The target was Cullin, an E3 ubiquitin ligase subunit from Mycobacteriaceae.

Target sequence: MDLVDPGAESPRETWLRLLLIRAGFPRPQTQIPVYDEYGQLVAVIDMGWAGIKVGVDYEGDHHRTDRRTFNKDIKRAEALTELGWTDVRVTVEDTEGGIIWRVSAAWQRRT

Starting nanobody, numbered sequentially along the chain: DVQLVESGGGLVQPGGSLRLSCAASESDFSKTNMAWYRQGPGEQRELVAVILPDNARYYADSVKGRFTISRDNAKNMVYLLMSNLRPEDTAVYYCNRLVPNPWGQGTQVTVSS

Predicted complex (target, then binder):
């Protein structure tokens, strides 16, 4: 049961979660569903801390120039912002230090 | 009950050096990340340098190559060695964790000709 946490988690998501733990952040929740005021699912966040509404998403390579995917990403970001979330989006181009920096900034806004 | 006491600030000329110290009362200091932050006049507090328990070190781009964070686990101390100081480094400097405890008083660094 304890190992079910990253059941659908990719190797890149596992790496990111372990980085946050190693850096000393509290253990993040994974696969966090976010619902709007009508009960509609607007996003599933890869990992984060729901109590302070800080999320961290790993952007995979499948996020290409596809018009439909691009529009969906915009609407997702707007919905999360409207619901009070700060969502840190990580790509392959981010360094460990850069990730730690951005997540720390998100925590500071919640303190 | 964690307390953070920063010291070592002062007035220094551009190009000069200063070494800041932080005494931390962490119960398990050797397993705690530590960081230095700074806050200039009218600005938000910004992260400057981080040292992880495994001694990995990270720096803001604006200070990379000029500042060095270090720690002494036997004394529960964190240090920031600042070299080649510039007027834009003028700020109150604070130590804390990445998930902050209550802030200490900080130590003022003023870089002025």
């Amino acid at each position: 049961m304890d190992l079910v946490d990253p059941g659908a988690e990719s190797p890149r998501e596992t790496w990111l979660r372990l980085l946050l733990i190693r850096a000393g952040f509290p253990r993040p929740q994974t696969q966090i569903p976010v619902y709007d005021e009508y009960g509609q699912l607007v996003a599933v966040i890869d990992m984060g801390w729901a109590g302070i509404k800080v999320g961290v998403d790993y952007e995979g390579d499948h996020h290409r120039t596809d018009r439909r995917t691009f529009n969906k990403d915009i609407k997702r970001a707007e919905a999360l912002t409207e619901l009070g979330w700060t969502d840190v989006r990580v790509t392959v181009e981010d360094t460990e230090g850069g990730i730690i920096w951005r997540v720390s900034a998100a925590w500071q806004r919640r303190t | 009950d964690v307390q953070l006491v920063e010291s070592g600030g002062g007035l220094v000329q551009p190009g000069g050096s200063l070494r800041l110290s932080c005494a931390a009362s962490e119960s398990d200091f050797s397993k705690t990340n530590m960081a230095w932050y700074r806050q200039g006049p009218g600005e938000q507090r910004e992260l400057v340098a981080v040292i992880l328990p495994d001694n990995a070190r990270y720096y803001a781009d604006s200070v990379k190559g000029r500042f060095t964070i270090s720690r002494d686990n036997a004394k529960n101390m964190v240090y920031l060695l600042m070299s080649n100081l510039r007027p834009e480094d003028t700020a109150v400097y604070y130590c804390n964790r990445l998930v902050p405890n209550p802030w200490g008083q900080g130590t003022q660094v003023t870089v002025s000709s």

Nothing here was measured: every structure and outcome came from computational prediction.

The first trial changed the binder's leucine 52 to alanine and aspartate 54 to tyrosine, and the predicted interaction was badly undermined. In CDR2, Leu52 had rested against the target's Ala23, while Asp54 formed a salt bridge with its Arg22. The variant could not be placed reliably, perhaps because it gave up both a nonpolar contact and a charge pair.

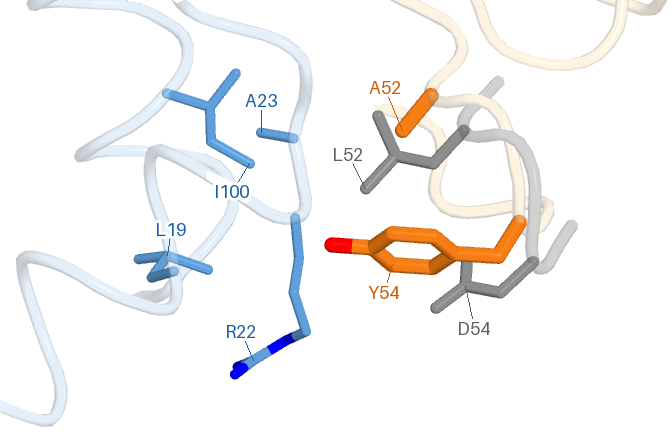
Leucine 52 to alanine and aspartate 54 to tyrosine near target Arg22 and Ala23, with old side chains gray, new ones orange and target residues blue. Each close-up shows one of several predicted models, with close polar atoms joined by dashes; only those that persist from model to model count as bonds in the text.

Substituting leucine 98 to valine and valine 99 to threonine, both in CDR3, was neutral for predicted affinity. The shorter Val98 kept the target's Phe25 but no longer reached its Ile100. Thr99, shaped much like valine, still met target Phe25 and Trp107. The starting design remained the current lead.

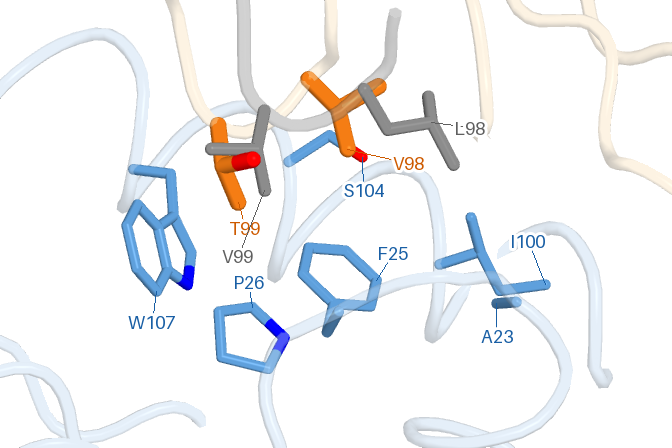
Leucine 98 to valine and valine 99 to threonine, with target Phe25, Ile100 and Trp107.

The variant with leucine 52 to aspartate and leucine 98 to tryptophan was predicted to bind far less tightly and had no dependable pose. The leucines had covered the target's Ala23, Phe25 and Ile100, a nonpolar surface that may have had no use for a charge or no room for a double ring.

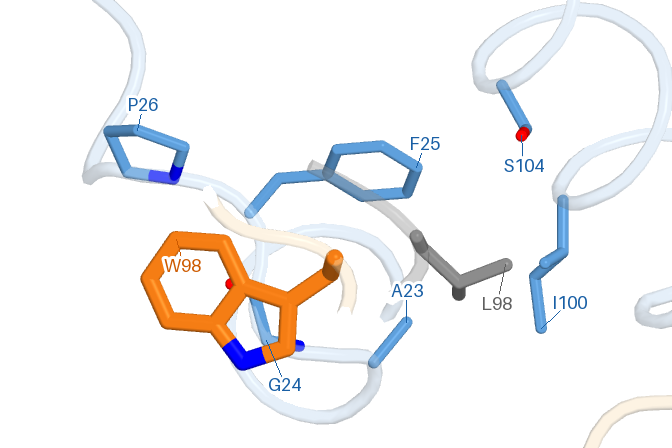
Leucine 98 to tryptophan, overlaid on the earlier pose near target Phe25 and Ile100.

A trial of asparagine 33 to isoleucine, aspartate 54 to serine and proline 100 to glycine seemed to hurt modelled binding. Asn33 in CDR1 had hydrogen-bonded to the backbone of target Ala23, and the binder's Pro100 had grazed target Gln108 and Thr111. The new placement was uncertain, but giving up that hydrogen bond along with Asp54's salt bridge was a plausible cost.

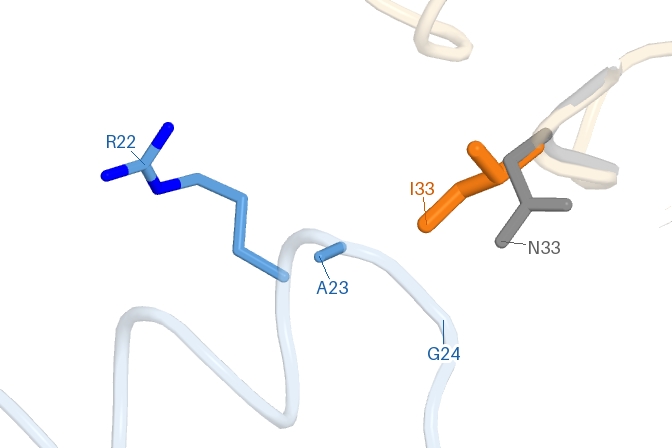
Asparagine 33 to isoleucine, overlaid on the earlier pose near target Arg22, Ala23 and Gly24.

With alanine 56 to aspartate and valine 99 to threonine, the binder was expected to gain affinity, and this became the current lead. Ala56 had lacked a steady partner, whereas Asp56 formed a salt bridge with target Arg22, despite lying near the target's negative Glu96. The binder's Asp54 also settled against that arginine. Thr99 kept valine's contacts, so the charge pair was the likelier contributor, though neither mutation was tested alone.

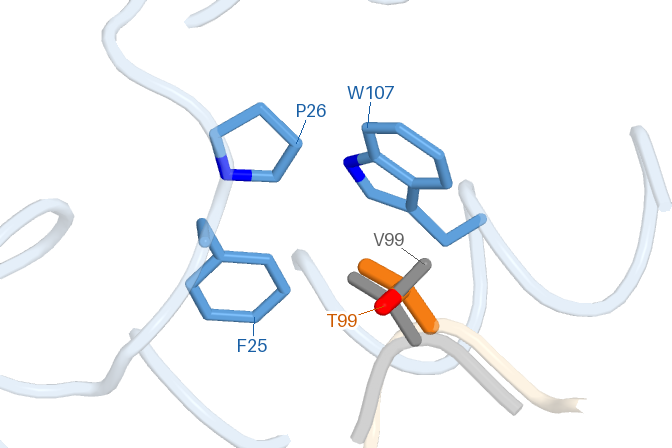
Valine 99 to threonine beside target Phe25, Pro26 and Trp107.

After aspartate 28 to isoleucine, asparagine 33 to isoleucine and proline 100 to glycine, the predicted interaction was reinforced, and all three were carried forward. Ile33 traded a hydrogen bond for packing across target Ala23, Gly24 and Phe25. Position 28 stayed off the interface, and Gly100, like the proline, only brushed target Thr111.

Elsewhere, the binder's Leu47 gained target Ser104 and Ala105, and Leu52 gained target Ile100, while both salt bridges to target Arg22 disappeared. Broader packing may have outweighed them. Two of these mutations had been part of a losing trial, so context apparently mattered.

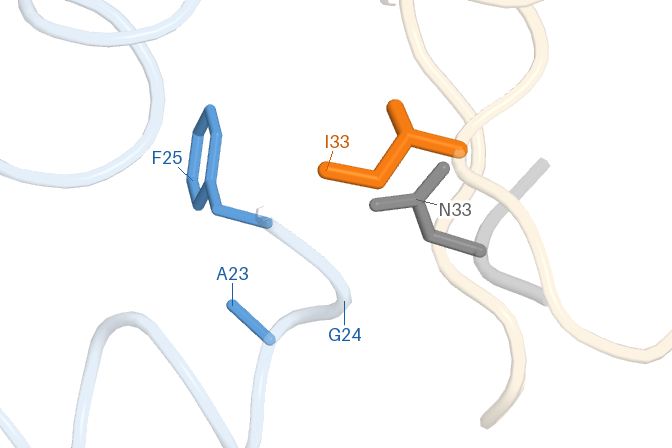
Asparagine 33 to isoleucine beside target Ala23, Gly24 and Phe25.

The substitutions threonine 99 to tryptophan and glycine 100 to serine sharply reduced predicted affinity. Trp99 kept threonine's contacts with target Pro26 and Trp107 and added Gly24 and Phe25, while Ser100 still only skimmed target Thr111. The contacts did not explain the loss.

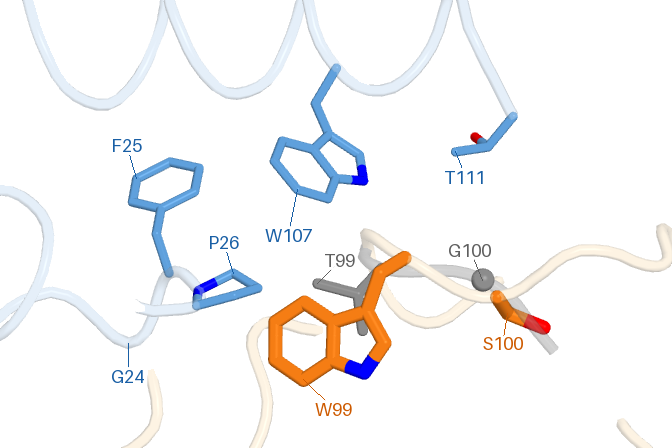
Threonine 99 to tryptophan and glycine 100 to serine, with target Phe25, Pro26, Trp107 and Thr111.

A variant carrying isoleucine 33 to proline, leucine 52 to proline and leucine 98 to tyrosine was computed to bind much less tightly than the current lead, with no clear placement. The old side chains had spanned the target from its Ala23 and Phe25 to its Ile100, Ser104 and Trp107. Prolines could have distorted the binder's backbone, and tyrosine could have crowded the interface.

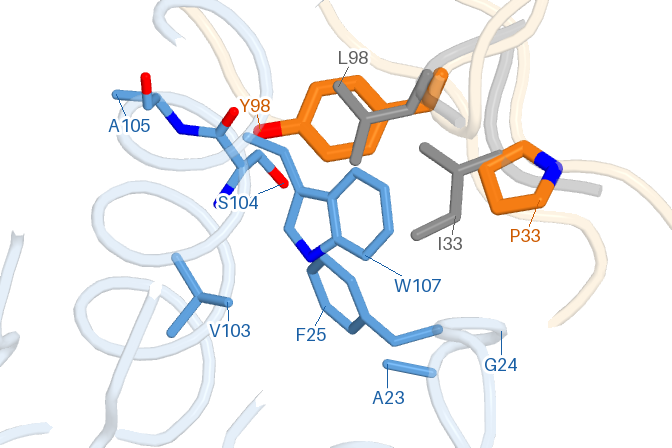
Leucine 98 to tyrosine and isoleucine 33 to proline, overlaid on the earlier pose near target Phe25, Ser104 and Trp107.

Trying valine 50 to phenylalanine with leucine 98 to methionine appeared to hurt predicted binding badly. Phe50 reached beyond target Trp101 to Gly97 and Ile100. Met98 lost target Trp107 but made backbone hydrogen bonds to Ser104 and Gln108. The binder shifted, pulling its Ile33 off target Gly24 and Phe25 and breaking the backbone hydrogen bond between its Arg45 and target Gln108. The new contacts seemingly came at the expense of a better fit.

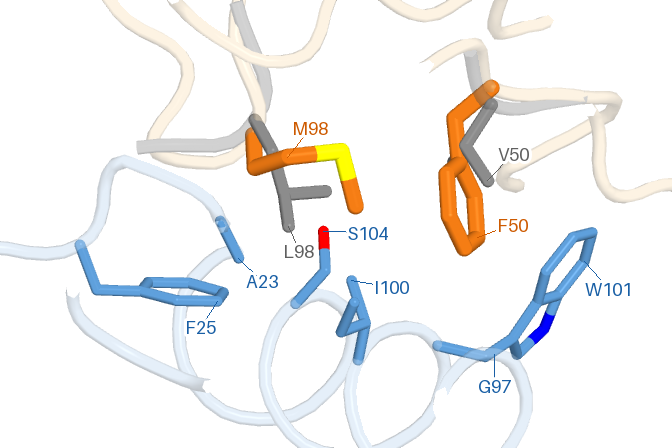
Leucine 98 to methionine and valine 50 to phenylalanine, with the old binder overlaid on the new pose near target Phe25, Ile100 and Trp101.

With leucine 52 to glycine, proline 53 to serine and tyrosine 58 to isoleucine, the binder was expected to lose much of its affinity. Leu52 had touched target Ala23 and Ile100, Pro53 had met target Gly24, and Tyr58 had lain across target Gly97, Ile100 and Trp101. No convincing pose emerged, possibly because CDR2 had lost too much nonpolar surface and rigidity.

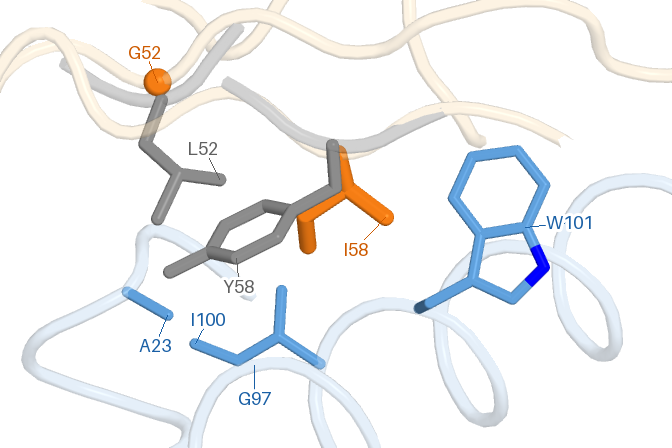
Tyrosine 58 to isoleucine and leucine 52 to glycine, overlaid on the earlier pose near target Ala23, Ile100 and Trp101.

Following valine 50 to threonine, tyrosine 58 to arginine and leucine 98 to alanine, the modelled interaction was severely undermined and its geometry uncertain. Val50 and Tyr58 had both leaned on target Trp101, which may have been a poor neighbor for their more polar replacements. Alanine was probably too short to fill leucine's place by target Trp107.

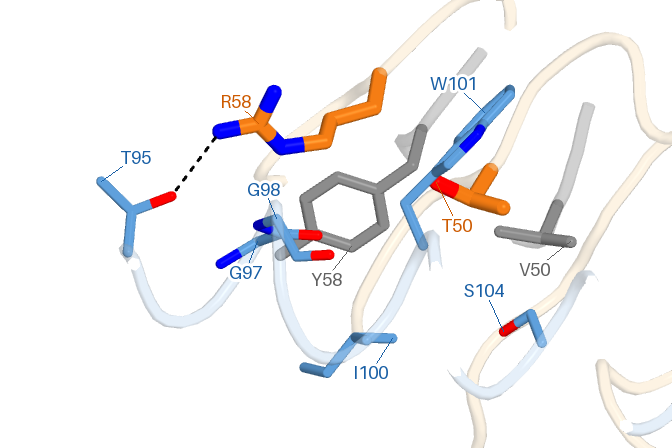
Tyrosine 58 to arginine and valine 50 to threonine near target Gly97, Ile100 and Trp101.

Substituting threonine 32 to asparagine and leucine 98 to valine enhanced predicted affinity, and the variant became the current lead. Neither residue at position 32 had a steady contact. Val98 kept target Ser104 and Trp107 but let go of Phe25. A compact side chain may have fitted better, although the contacts showed no gain and the same valine had belonged to a neutral pair earlier.

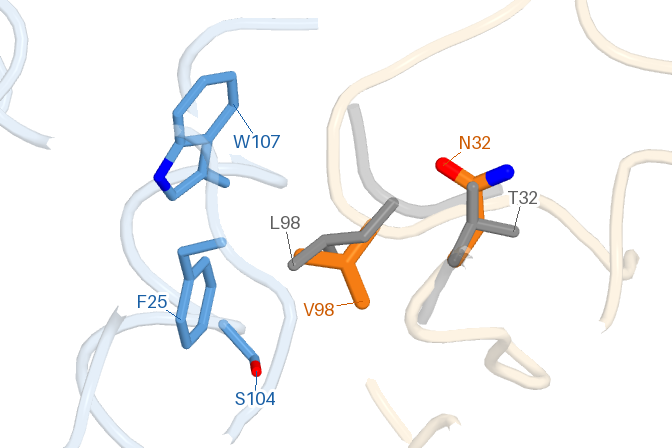
Leucine 98 to valine and threonine 32 to asparagine, with target Phe25, Ser104 and Trp107.

The variant with isoleucine 33 to glutamine, valine 50 to serine and proline 53 to leucine was predicted to bind far more loosely and could not be positioned with confidence. Ile33 and Pro53 had sat around target Gly24, and Val50 against target Trp101. Polar side chains at 33 and 50 probably suited those surfaces poorly.

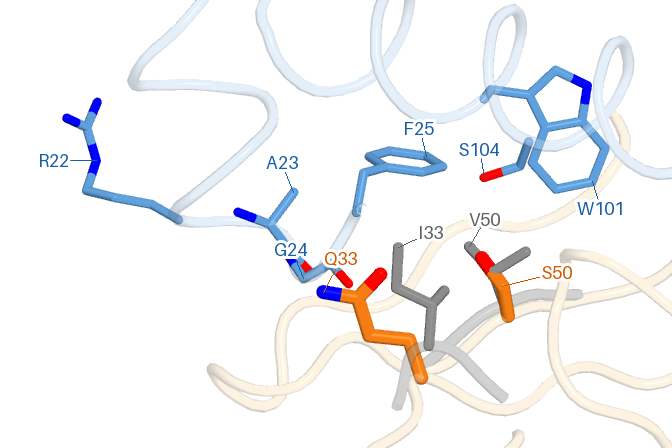
Isoleucine 33 to glutamine and valine 50 to serine, overlaid on the earlier pose near target Ala23, Phe25 and Trp101.

A trial of lysine 31 to glycine, proline 53 to alanine and arginine 57 to alanine looked neutral for modelled binding and was not kept. Target Gly24 lost its contact with Pro53 and a faint one with Lys31, while binder position 57 had no steady partner either way. Tyr58 also slipped off target Trp101, with no evident net cost.

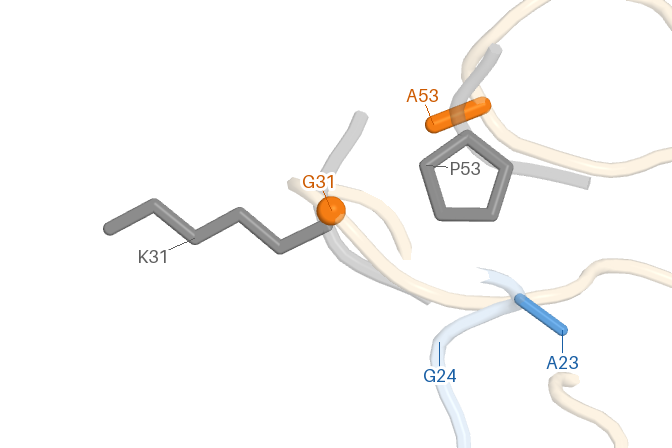
Proline 53 to alanine and lysine 31 to glycine near target Ala23 and Gly24.

With lysine 31 to glycine and asparagine 101 to glycine, the binder was expected to keep about the same affinity, and the current lead stood. Only Lys31's glancing touch on target Gly24 went missing, since the binder's position 101 had no lasting contact before or after.

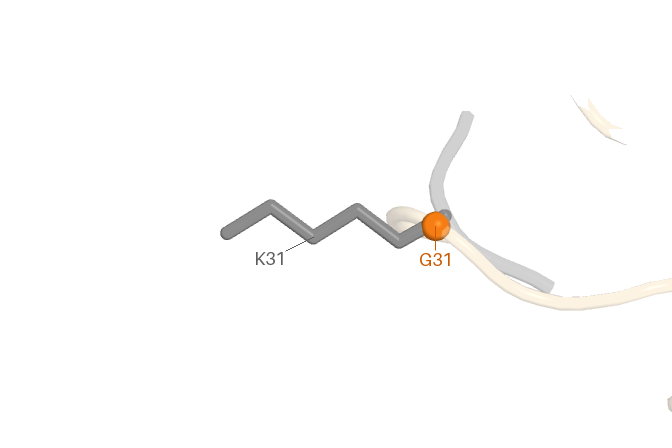
Lysine 31 to glycine, with no target residue near enough to draw.

After leucine 52 to phenylalanine, tyrosine 58 to arginine and threonine 99 to alanine, the predicted interaction was greatly weakened, leaving no trustworthy pose. Leu52 and Tyr58 had shared target Ile100, and Thr99 had met target Pro26 and Trp107. Extra bulk, a new charge or lost packing could each have contributed.

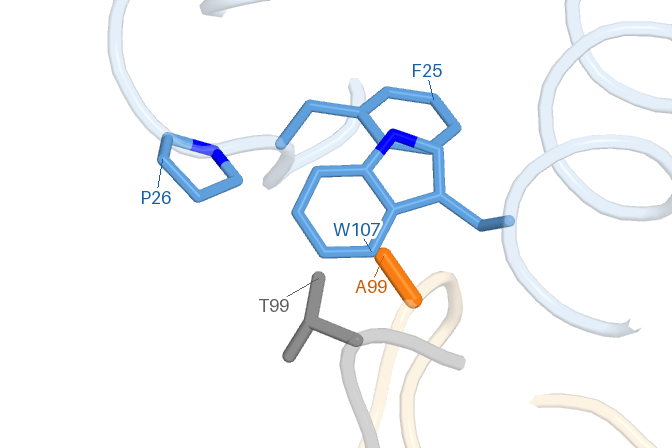
Threonine 99 to alanine near target Phe25, Pro26 and Trp107.

The best design came from the twelfth trial. It carried aspartate 28 to isoleucine, threonine 32 to asparagine, asparagine 33 to isoleucine, alanine 56 to aspartate, leucine 98 to valine, valine 99 to threonine and proline 100 to glycine. Its predicted binding was far better than the starting design's, with moderate confidence in the interface.

Final sequence: DVQLVESGGGLVQPGGSLRLSCAASESIFSKNIMAWYRQGPGEQRELVAVILPDNDRYYADSVKGRFTISRDNAKNMVYLLMSNLRPEDTAVYYCNRVTGNPWGQGTQVTVSS

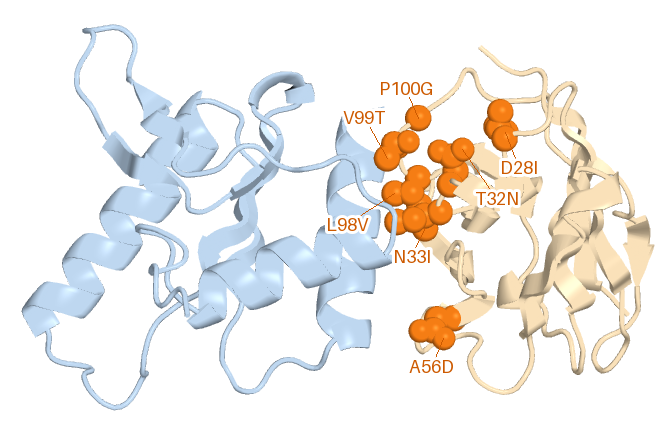
The final complex, with the target pale blue, the binder pale orange and side chains that differ from the start as orange spheres.

The predictions favored a binder that laid mostly nonpolar side chains across two stretches of the target, Ala23 to Pro26 and the helix from Gly97 to Gln108. The binder's Ile33 covered the first, with Leu52 and Thr99 bridging the two. Along the helix, the preferred design used compact valines at 50 and 98 and an aromatic Tyr58, supported by framework residues Tyr37, Arg45, Leu47 and Ala60. Position 99 suited a small branched residue, either valine or threonine. Binder positions 31, 53, 57 and 101 tolerated smaller side chains, and the best design did without salt bridges to target Arg22.

The predictions disfavored combinations that put large rings at binder positions 50, 52, 98 or 99, polar or charged residues at 50 or 52, arginine at 58, or prolines at 33 and 52, as well as those that trimmed away Leu52. Every trial combined mutations, so these preferences for individual positions remained inferences.